Biochemist: Which surface of the target does this antibody Fv cover?

Structural biologist: A mostly helical patch, with a few loop residues, on AcrR, a helix-turn-helix transcriptional regulator from Actinomycetes. Every structure and binding verdict here comes from computation, not experiment.

Biochemist: The target sequence is: MPRNRQQIPKAEREAALVDHAWELFATRGYKGTSLAEVGRAAGVAANAVRWYFPTKDDLFAAALDHYVTQVRERIEADEELAGDPQRELVALLLDMEPYRGLHREAYERIGDSEALAGTYGQIQEWLEGRLLAAITGELPADADVGLIADTAHVLFEGLLVSVRRLDRPTAEVVQLLTEALTAAAAARCGAGG

The starting Fv, numbered sequentially along each chain, is: VH: QVQLVQSGAEVKKPGASVKVSCKASGYLIDNLVVHWVRQAPGQRLEWMGWIIIKSGYLKYSQKFQGRVTITRDTSASTAYMELSSLRSEDTAVYYCAGSFYYPRLSYYFYYWGQGTLVTVSS VL: DIQMTQSPSTLSASVGDRVTITCRASQSDDIILAWYQQKPGKAPKLLIYDASTLYSGVPSRFSGSGSGTEFTLTISSLQPDDFATYYCQQKEESKFTFGQGTKVEIK

A model of the two together, with the target as the first chain:
Amino acid sequence: MPRNRQQIPKAEREAALVDHAWELFATRGYKGTSLAEVGRAAGVAANAVRWYFPTKDDLFAAALDHYVTQVRERIEADEELAGDPQRELVALLLDMEPYRGLHREAYERIGDSEALAGTYGQIQEWLEGRLLAAITGELPADADVGLIADTAHVLFEGLLVSVRRLDRPTAEVVQLLTEALTAAAAARCGAGG
Amino acid sequence: QVQLVQSGAEVKKPGASVKVSCKASGYLIDNLVVHWVRQAPGQRLEWMGWIIIKSGYLKYSQKFQGRVTITRDTSASTAYMELSSLRSEDTAVYYCAGSFYYPRLSYYFYYWGQGTLVTVSS
Amino acid sequence: DIQMTQSPSTLSASVGDRVTITCRASQSDDIILAWYQQKPGKAPKLLIYDASTLYSGVPSRFSGSGSGTEFTLTISSLQPDDFATYYCQQKEESKFTFGQGTKVEIK
Repeated sequence: MPRNRQQIPKAEREAALVDHAWELFATRGYKGTSLAEVGRAAGVAANAVRWYFPTKDDLFAAALDHYVTQVRERIEADEELAGDPQRELVALLLDMEPYRGLHREAYERIGDSEALAGTYGQIQEWLEGRLLAAITGELPADADVGLIADTAHVLFEGLLVSVRRLDRPTAEVVQLLTEALTAAAAARCGAGG
Repeated sequence: QVQLVQSGAEVKKPGASVKVSCKASGYLIDNLVVHWVRQAPGQRLEWMGWIIIKSGYLKYSQKFQGRVTITRDTSASTAYMELSSLRSEDTAVYYCAGSFYYPRLSYYFYYWGQGTLVTVSS
Repeated sequence: DIQMTQSPSTLSASVGDRVTITCRASQSDDIILAWYQQKPGKAPKLLIYDASTLYSGVPSRFSGSGSGTEFTLTISSLQPDDFATYYCQQKEESKFTFGQGTKVEIK
């Protein structure tokens, strides 16, 4: 069934719930936020919130998706970043850094929520796509781009959820990642080749 | 419309493994969650797990944890379910079923494969 | 342990009859309920989702209602195509659970 017609008539109230939810999740975390609190902030009863978002995980996934989509759209529209996929992916990682604790909470719940799994799958796909775009011209023709993307995925997850604080700029860490993946791809094709 | 097409029926001996495929095609398959659900003769439907083909995120039912492996081939838009250490009680029709990972849409099985009969006999 | 209980297990009815099937969910807080129809040798088909919303293409003689832990599927005037087994289904956290089914047979 097409989704376009289903979404538009309810968009204002749903969007308001998502906006208030993001503010609360961003400041209080997952555990510190309830559907009832979001309802009160948006001027609706908890039962009405559950009509749109049956579970807190549904609302959490919607809030994260909304936040990340807005950031990605700003990045893609930024003329200073245009045509530079590596700088684009670094920009997203930097915007997400203040919410690392929230991302940890979300990752702990991915197995319990298909919506959270979908949201983070899209985030990872976008980051991986920017990484591959940044290095594809430097890769051997027979490089295993699937393995490179899988490896980058693991490292991006680490950056999103790490408790350890690094006194290194995110751009420097990403630059080393691209250099290491390019070098490893070249070595593996030559050695196996 | 999403379509789910499964591999054919199989006969196995106790202790063997079986791997059933489910190929997805159609509109919105990038947002699809593929579930595995089985039905023994005369019994209720029993959920086994889910996978999002594109990302590889998955979850197993606790009952099947350790015996089931759900995998995917992203380029073929195909999910696989492998059940090991088969017993006669595993004789069932195995279905793949499709939902979407959006809120409100992720709870219901909108599309169903035709089913794959797996018979375990000694 | 979470269980879905349907009643009756088997129901004999004639064409034109009003048929009601009941499903009891184990918990009242997170009710995500659907109804499916299954004919012999065929995959299930979604009829009702979100307790009361008809899926696209489902005849209006089917309706769902209920709240809390008790839900019903009603067929207002049974047709020959409606002799089948009906299942309810819920999701609670990470787990999908089906009822044991209600077989609707010709009287």

What does VH W50I in CDR-H2 do?

Structural biologist: It ranks lower than the starting design, which remains the template, our best design so far. Neither has a reliable placement on the target, so contacts cannot explain the difference.

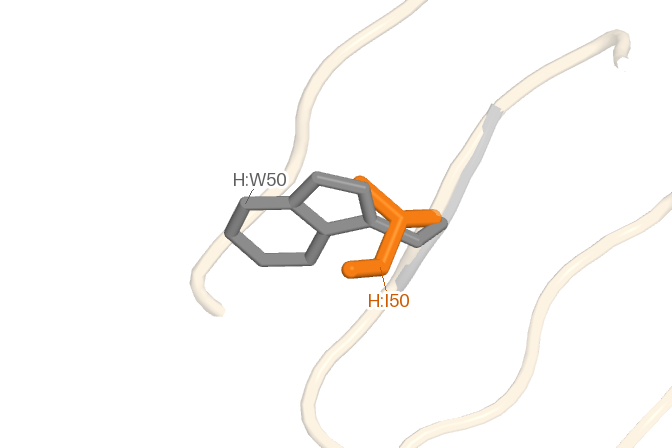
VH W50I has no target residue near enough to draw; close-ups show old side chains in gray, new ones in orange and target residues in blue. Each close-up shows one of several predicted models, with close polar atoms joined by dashes; the text counts only contacts that most of the models share.

Biochemist: And VH Y107M, in CDR-H3?

Structural biologist: That mutant is predicted to bind worse and is set aside. A flexible thioether replaces the aromatic ring, but the binding mode is still uncertain, leaving no structural explanation.

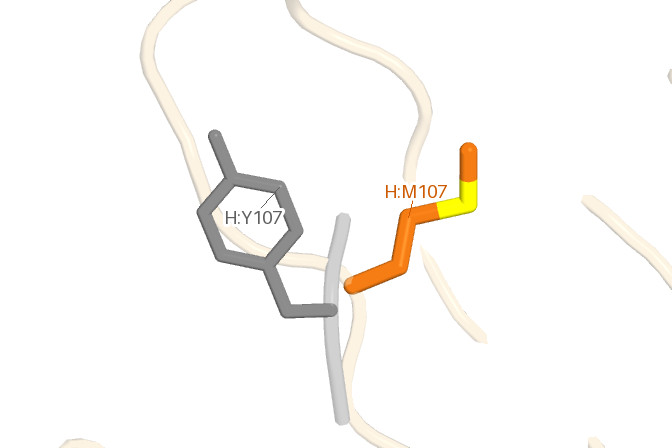
VH Y107M is shown with no target residue in drawing range.

Biochemist: What about VH S99L with VH S106G, both in CDR-H3?

Structural biologist: The pair is predicted to improve binding and becomes the template. The Fv now has a well-defined placement, although neither new residue consistently touches the target. Leucine's bulk or glycine's backbone freedom may help shape the loop, but their contributions cannot be separated.

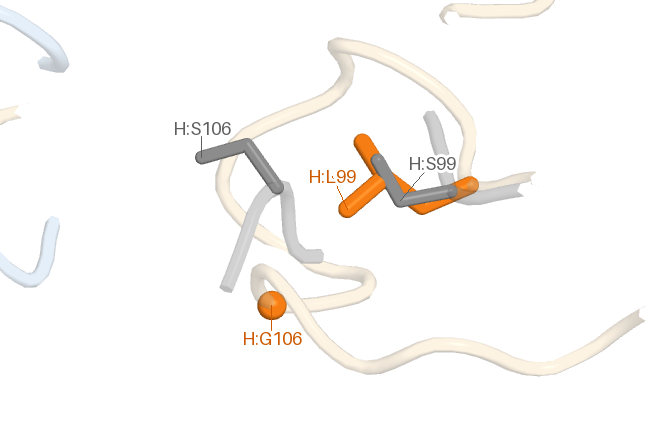
VH S99L and S106G are shown without target residues, as none lies close enough.

Biochemist: How does VH Y57V in CDR-H2 fare alongside VH R104S in CDR-H3?

Structural biologist: It ranks far lower, and the placement becomes unreliable. In the template, VH Y57 lies against target I110, A117, Y120 and G121 and hydrogen-bonds to target Y107 and E157, while VH R104 only grazes target Y52. That makes the lost tyrosine the likelier cause, though this mutant cannot isolate it.

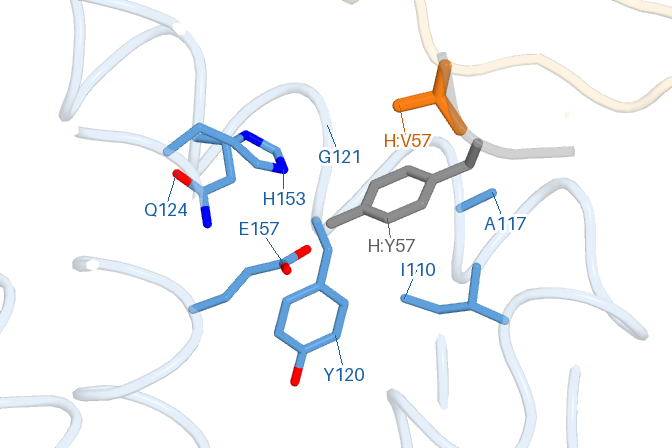
VH Y57V is shown near target I110, A117, Y120, G121 and E157.

Biochemist: Suppose we keep an aromatic ring with VH W50Y?

Structural biologist: The change is predicted to be highly damaging. The tryptophan rests against target E114 and A117, and with tyrosine the complex is no longer well defined. Presumably the smaller, differently shaped ring cannot replace the indole's broad face.

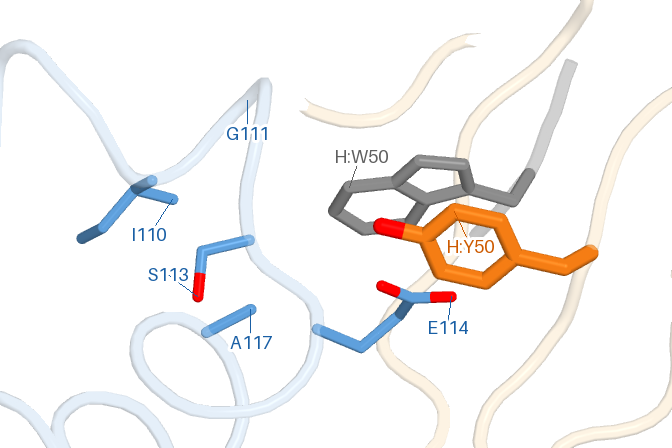
VH W50Y is shown beside target S113, E114 and A117.

Biochemist: What of VH Y101F in CDR-H3 together with VL S94E in CDR-L3?

Structural biologist: They are predicted to impair binding severely, leaving no dependable model. VH Y101 contacts target E114 and G118 and hydrogen-bonds to Q122, which phenylalanine's ring cannot do. VL S94 hydrogen-bonds to the target's G111 backbone and sits against D112, where glutamate could be repelled. Either change might be responsible.

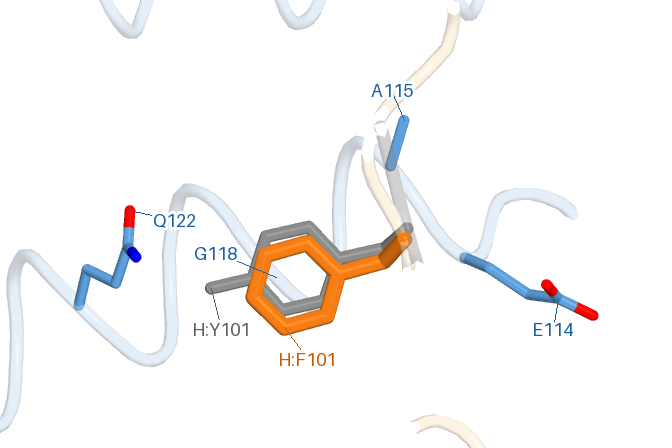
VH Y101F is shown with target E114, A115, G118 and Q122.

Biochemist: And VH Y57P on its own?

Structural biologist: It ranks much lower, with no trustworthy placement. Proline offers neither the ring that covers target I110 and Y120 nor the hydroxyl that reaches target Y107 and E157. It may also distort the backbone.

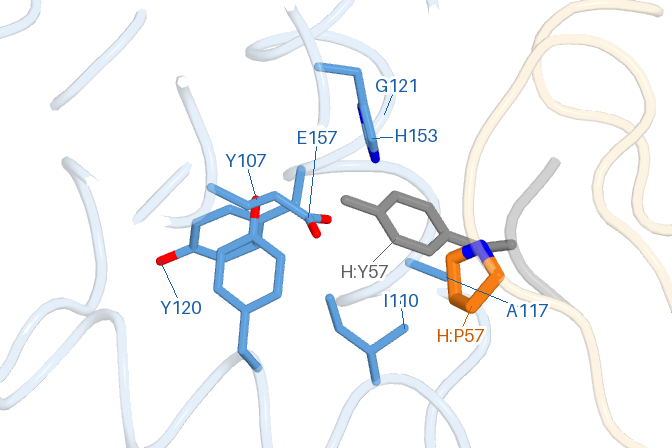
VH Y57P is overlaid on the template's pose near target Y107, I110, Y120 and E157.

Biochemist: How about VH Y57I?

Structural biologist: This mutant is predicted to bind far worse, and its position is again uncertain. Isoleucine is hydrophobic without proline's backbone restriction, yet lacks tyrosine's reach and hydroxyl. All the substitutions here fit a site that needs a flat ring with a polar tip.

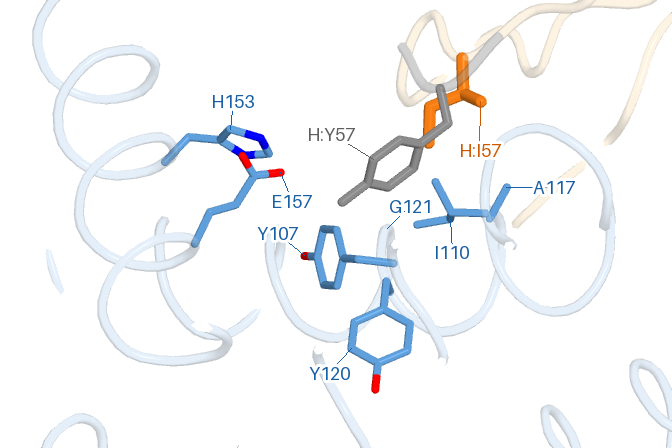
VH Y57I is shown among target Y107, I110, A117, Y120 and E157.

Biochemist: What happens with VH S55N in CDR-H2 plus VH P103L in CDR-H3?

Structural biologist: The combination ranks far below the template and has no settled binding mode. VH S55 just brushes target A117 and G121, while VH P103 nestles against target D58 and A115. Asparagine might crowd the helix, or leucine might disrupt a turn held by proline; we cannot tell which.

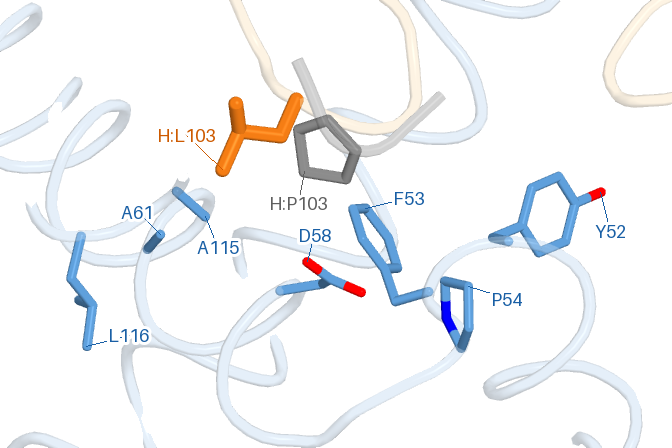
VH P103L is shown near target F53, P54, D58 and A115.

Biochemist: Does VH Y107F make a difference?

Structural biologist: It is predicted to impair binding greatly, and the docking becomes unreliable. The tyrosine lies against target D58 and E114 and hydrogen-bonds to D58. Phenylalanine removes only the hydroxyl, suggesting that this bond matters. Methionine lacks that group too.

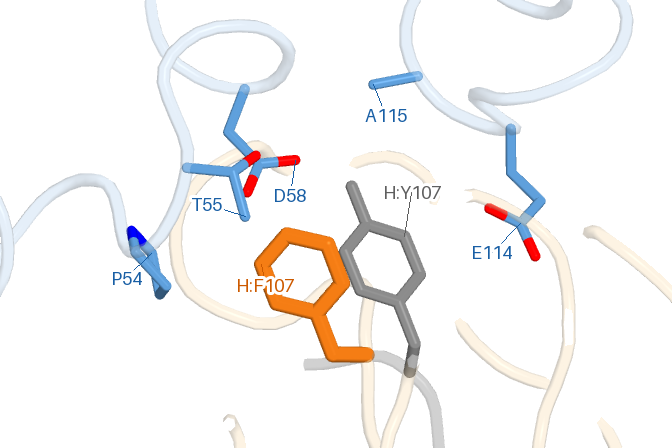
VH Y107F is shown with target P54, D58 and E114.

Biochemist: What about VH V33I in CDR-H1 with VL D30E in CDR-L1?

Structural biologist: Together they rank much lower, with no credible placement. VH V33 sits against target E114, whereas VL D30 has only glancing contact with target R50. Each change adds one carbon. Crowding near E114 is plausible, but neither change appears alone.

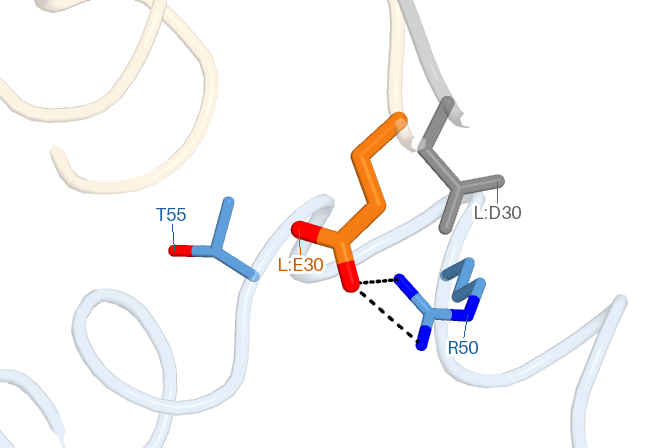
VL D30E is shown near target R50 and T55.

Biochemist: And VH N31R, in CDR-H1?

Structural biologist: That is predicted to be advantageous, so it joins the template. Asparagine scarcely reaches target Q122, whereas the longer arginine lies against it. Elsewhere, VH H35 gains a hydrogen bond to target E114, VH R104 gains one to the target's W51 backbone, and VH P103 meets target F53. VL S94 loses its bond to the target's G111 backbone. The benefit may partly reflect this wider resettling.

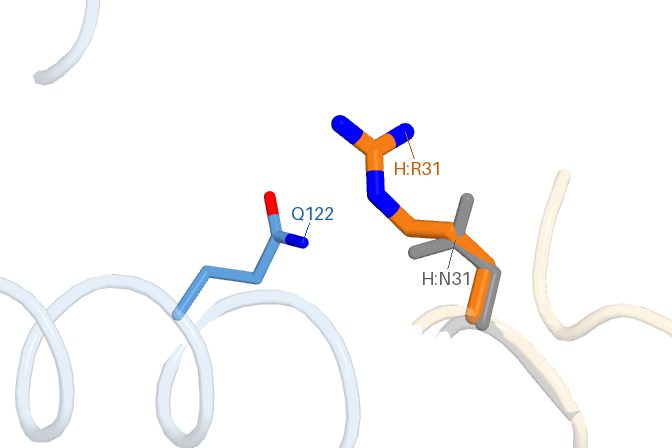
VH N31R is shown beside target Q122.

Biochemist: How does VL S94Y do?

Structural biologist: It is predicted to bind much worse. In this template the serine hydrogen-bonds to target E114 and the backbone of D112 and S113. With tyrosine no clear binding mode remains, probably because the niche suits a short polar side chain and cannot hold a ring.

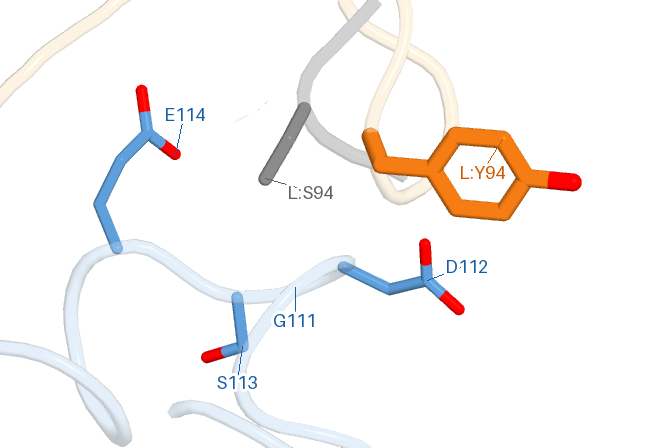
VL S94Y is shown with target G111, D112, S113 and E114.

Biochemist: What does VH S55G give?

Structural biologist: A mutant that ranks higher and becomes the template. Serine rests on target G121, while glycine makes a backbone hydrogen bond to target E125. VH R72, in the framework, gains a salt bridge to E125, and VH Y57 adds packing against target Y107 and H153. Removing the side chain seems to let CDR-H2 settle closer.

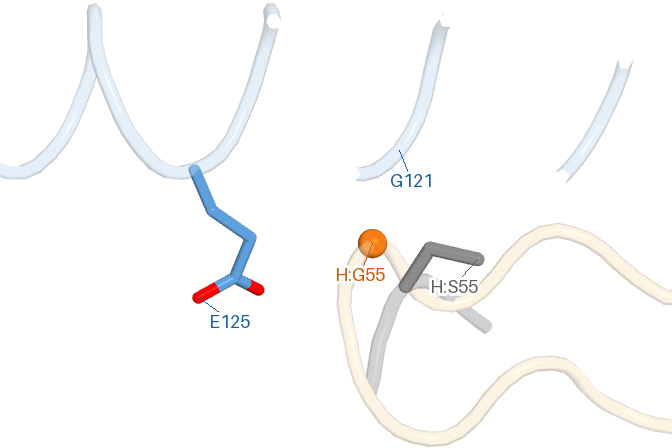
VH S55G is shown near target G121 and E125.

Biochemist: And VH L99V?

Structural biologist: It ranks lower, so leucine stays. Neither residue keeps steady contact with the target, but VH H35 loses its hydrogen bond to target E114, and VH W50 loses contact with target G111. Leucine may support these interface residues from behind better than the shorter valine does.

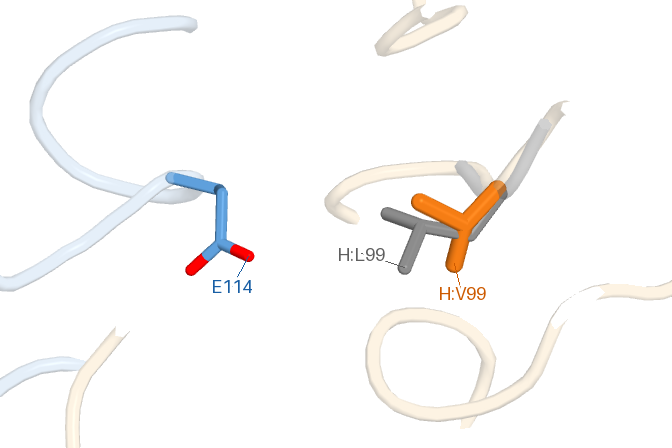
VH L99V is shown with target E114.

Biochemist: What about VH I52V, in CDR-H2?

Structural biologist: It is predicted to bind better and is carried forward. Isoleucine touches target E114 and A117; valine keeps only A117. Framework residue VH T74 gains a hydrogen bond to target E125, and VH R104 gains one to the target's R50 backbone while losing its packing on Y52. The smaller side chain may allow a more comfortable fit.

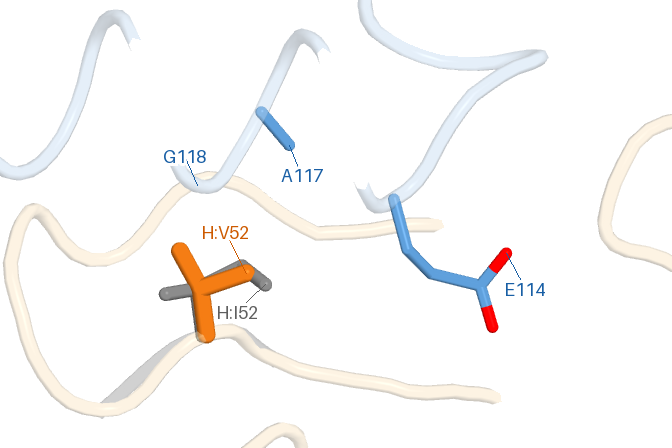
VH I52V is shown beside target E114, A117 and G118.

Biochemist: How does VL F96Y, in CDR-L3, compare?

Structural biologist: It is predicted to be tolerated, ranking about level, so the template stays. Phenylalanine only skims target E114, while tyrosine packs against it and hydrogen-bonds to it. VH R104 gains a salt bridge to target E14 but loses its bonds to the R50 and W51 backbone, and VH Y107 shifts its packing from target P54 to D58 and E114. Gains and losses appear to cancel.

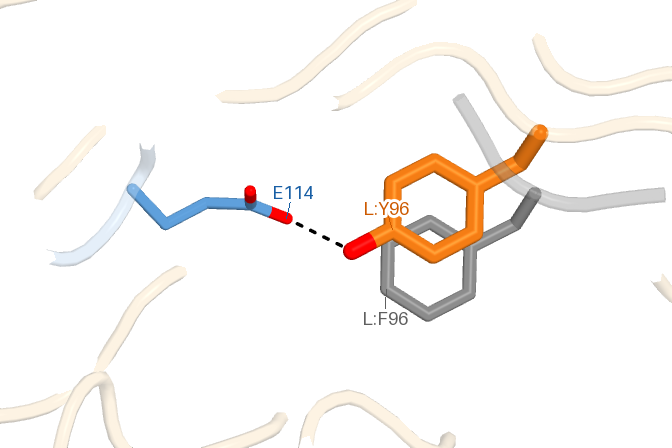
VL F96Y is shown next to target E114.

Biochemist: Which design ranks highest overall?

Structural biologist: The one carrying VH N31R, I52V, S55G, S99L and S106G, with VL unchanged. It ranks far above the start and has a confidently predicted interface: VH: QVQLVQSGAEVKKPGASVKVSCKASGYLIDRLVVHWVRQAPGQRLEWMGWIVIKGGYLKYSQKFQGRVTITRDTSASTAYMELSSLRSEDTAVYYCAGLFYYPRLGYYFYYWGQGTLVTVSS VL: DIQMTQSPSTLSASVGDRVTITCRASQSDDIILAWYQQKPGKAPKLLIYDASTLYSGVPSRFSGSGSGTEFTLTISSLQPDDFATYYCQQKEESKFTFGQGTKVEIK

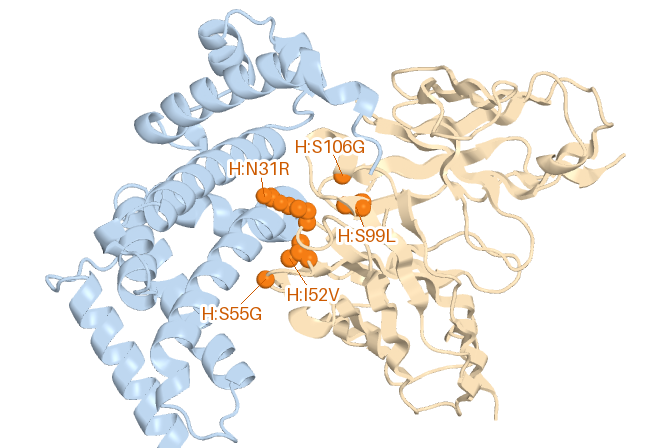
The final complex shows the target in pale blue, the binder in pale orange and side chains that differ from the start as orange spheres.

Biochemist: So what does this target want from a binder?

Structural biologist: The predictions favor aromatic anchors: tyrosine at VH 57, with its ring near target I110 and Y120 and its hydroxyl at target Y107 and E157; tryptophan at VH 50, over target S113, E114 and A117; and tyrosine at VH 107, bonding to target D58. VH Y101 and P103 also contribute packing, though their importance is not isolated.

The target's acidic residues are met by basic or hydrogen-bonding partners. In the final model, E114 pairs with VH H35, VL K91 and VL S94, E125 with VH R72 and T74, D112 with VH K59, and D65 with VH R31.

The predictions also favor small residues near the target, namely valine at VH 52, glycine at VH 55 and serine at VL 94, with leucine at VH 99 as likely support. They argue against replacing the aromatic anchors, even conservatively, putting bulk at VL 94, or assuming that an added hydrogen bond helps when contacts elsewhere are lost.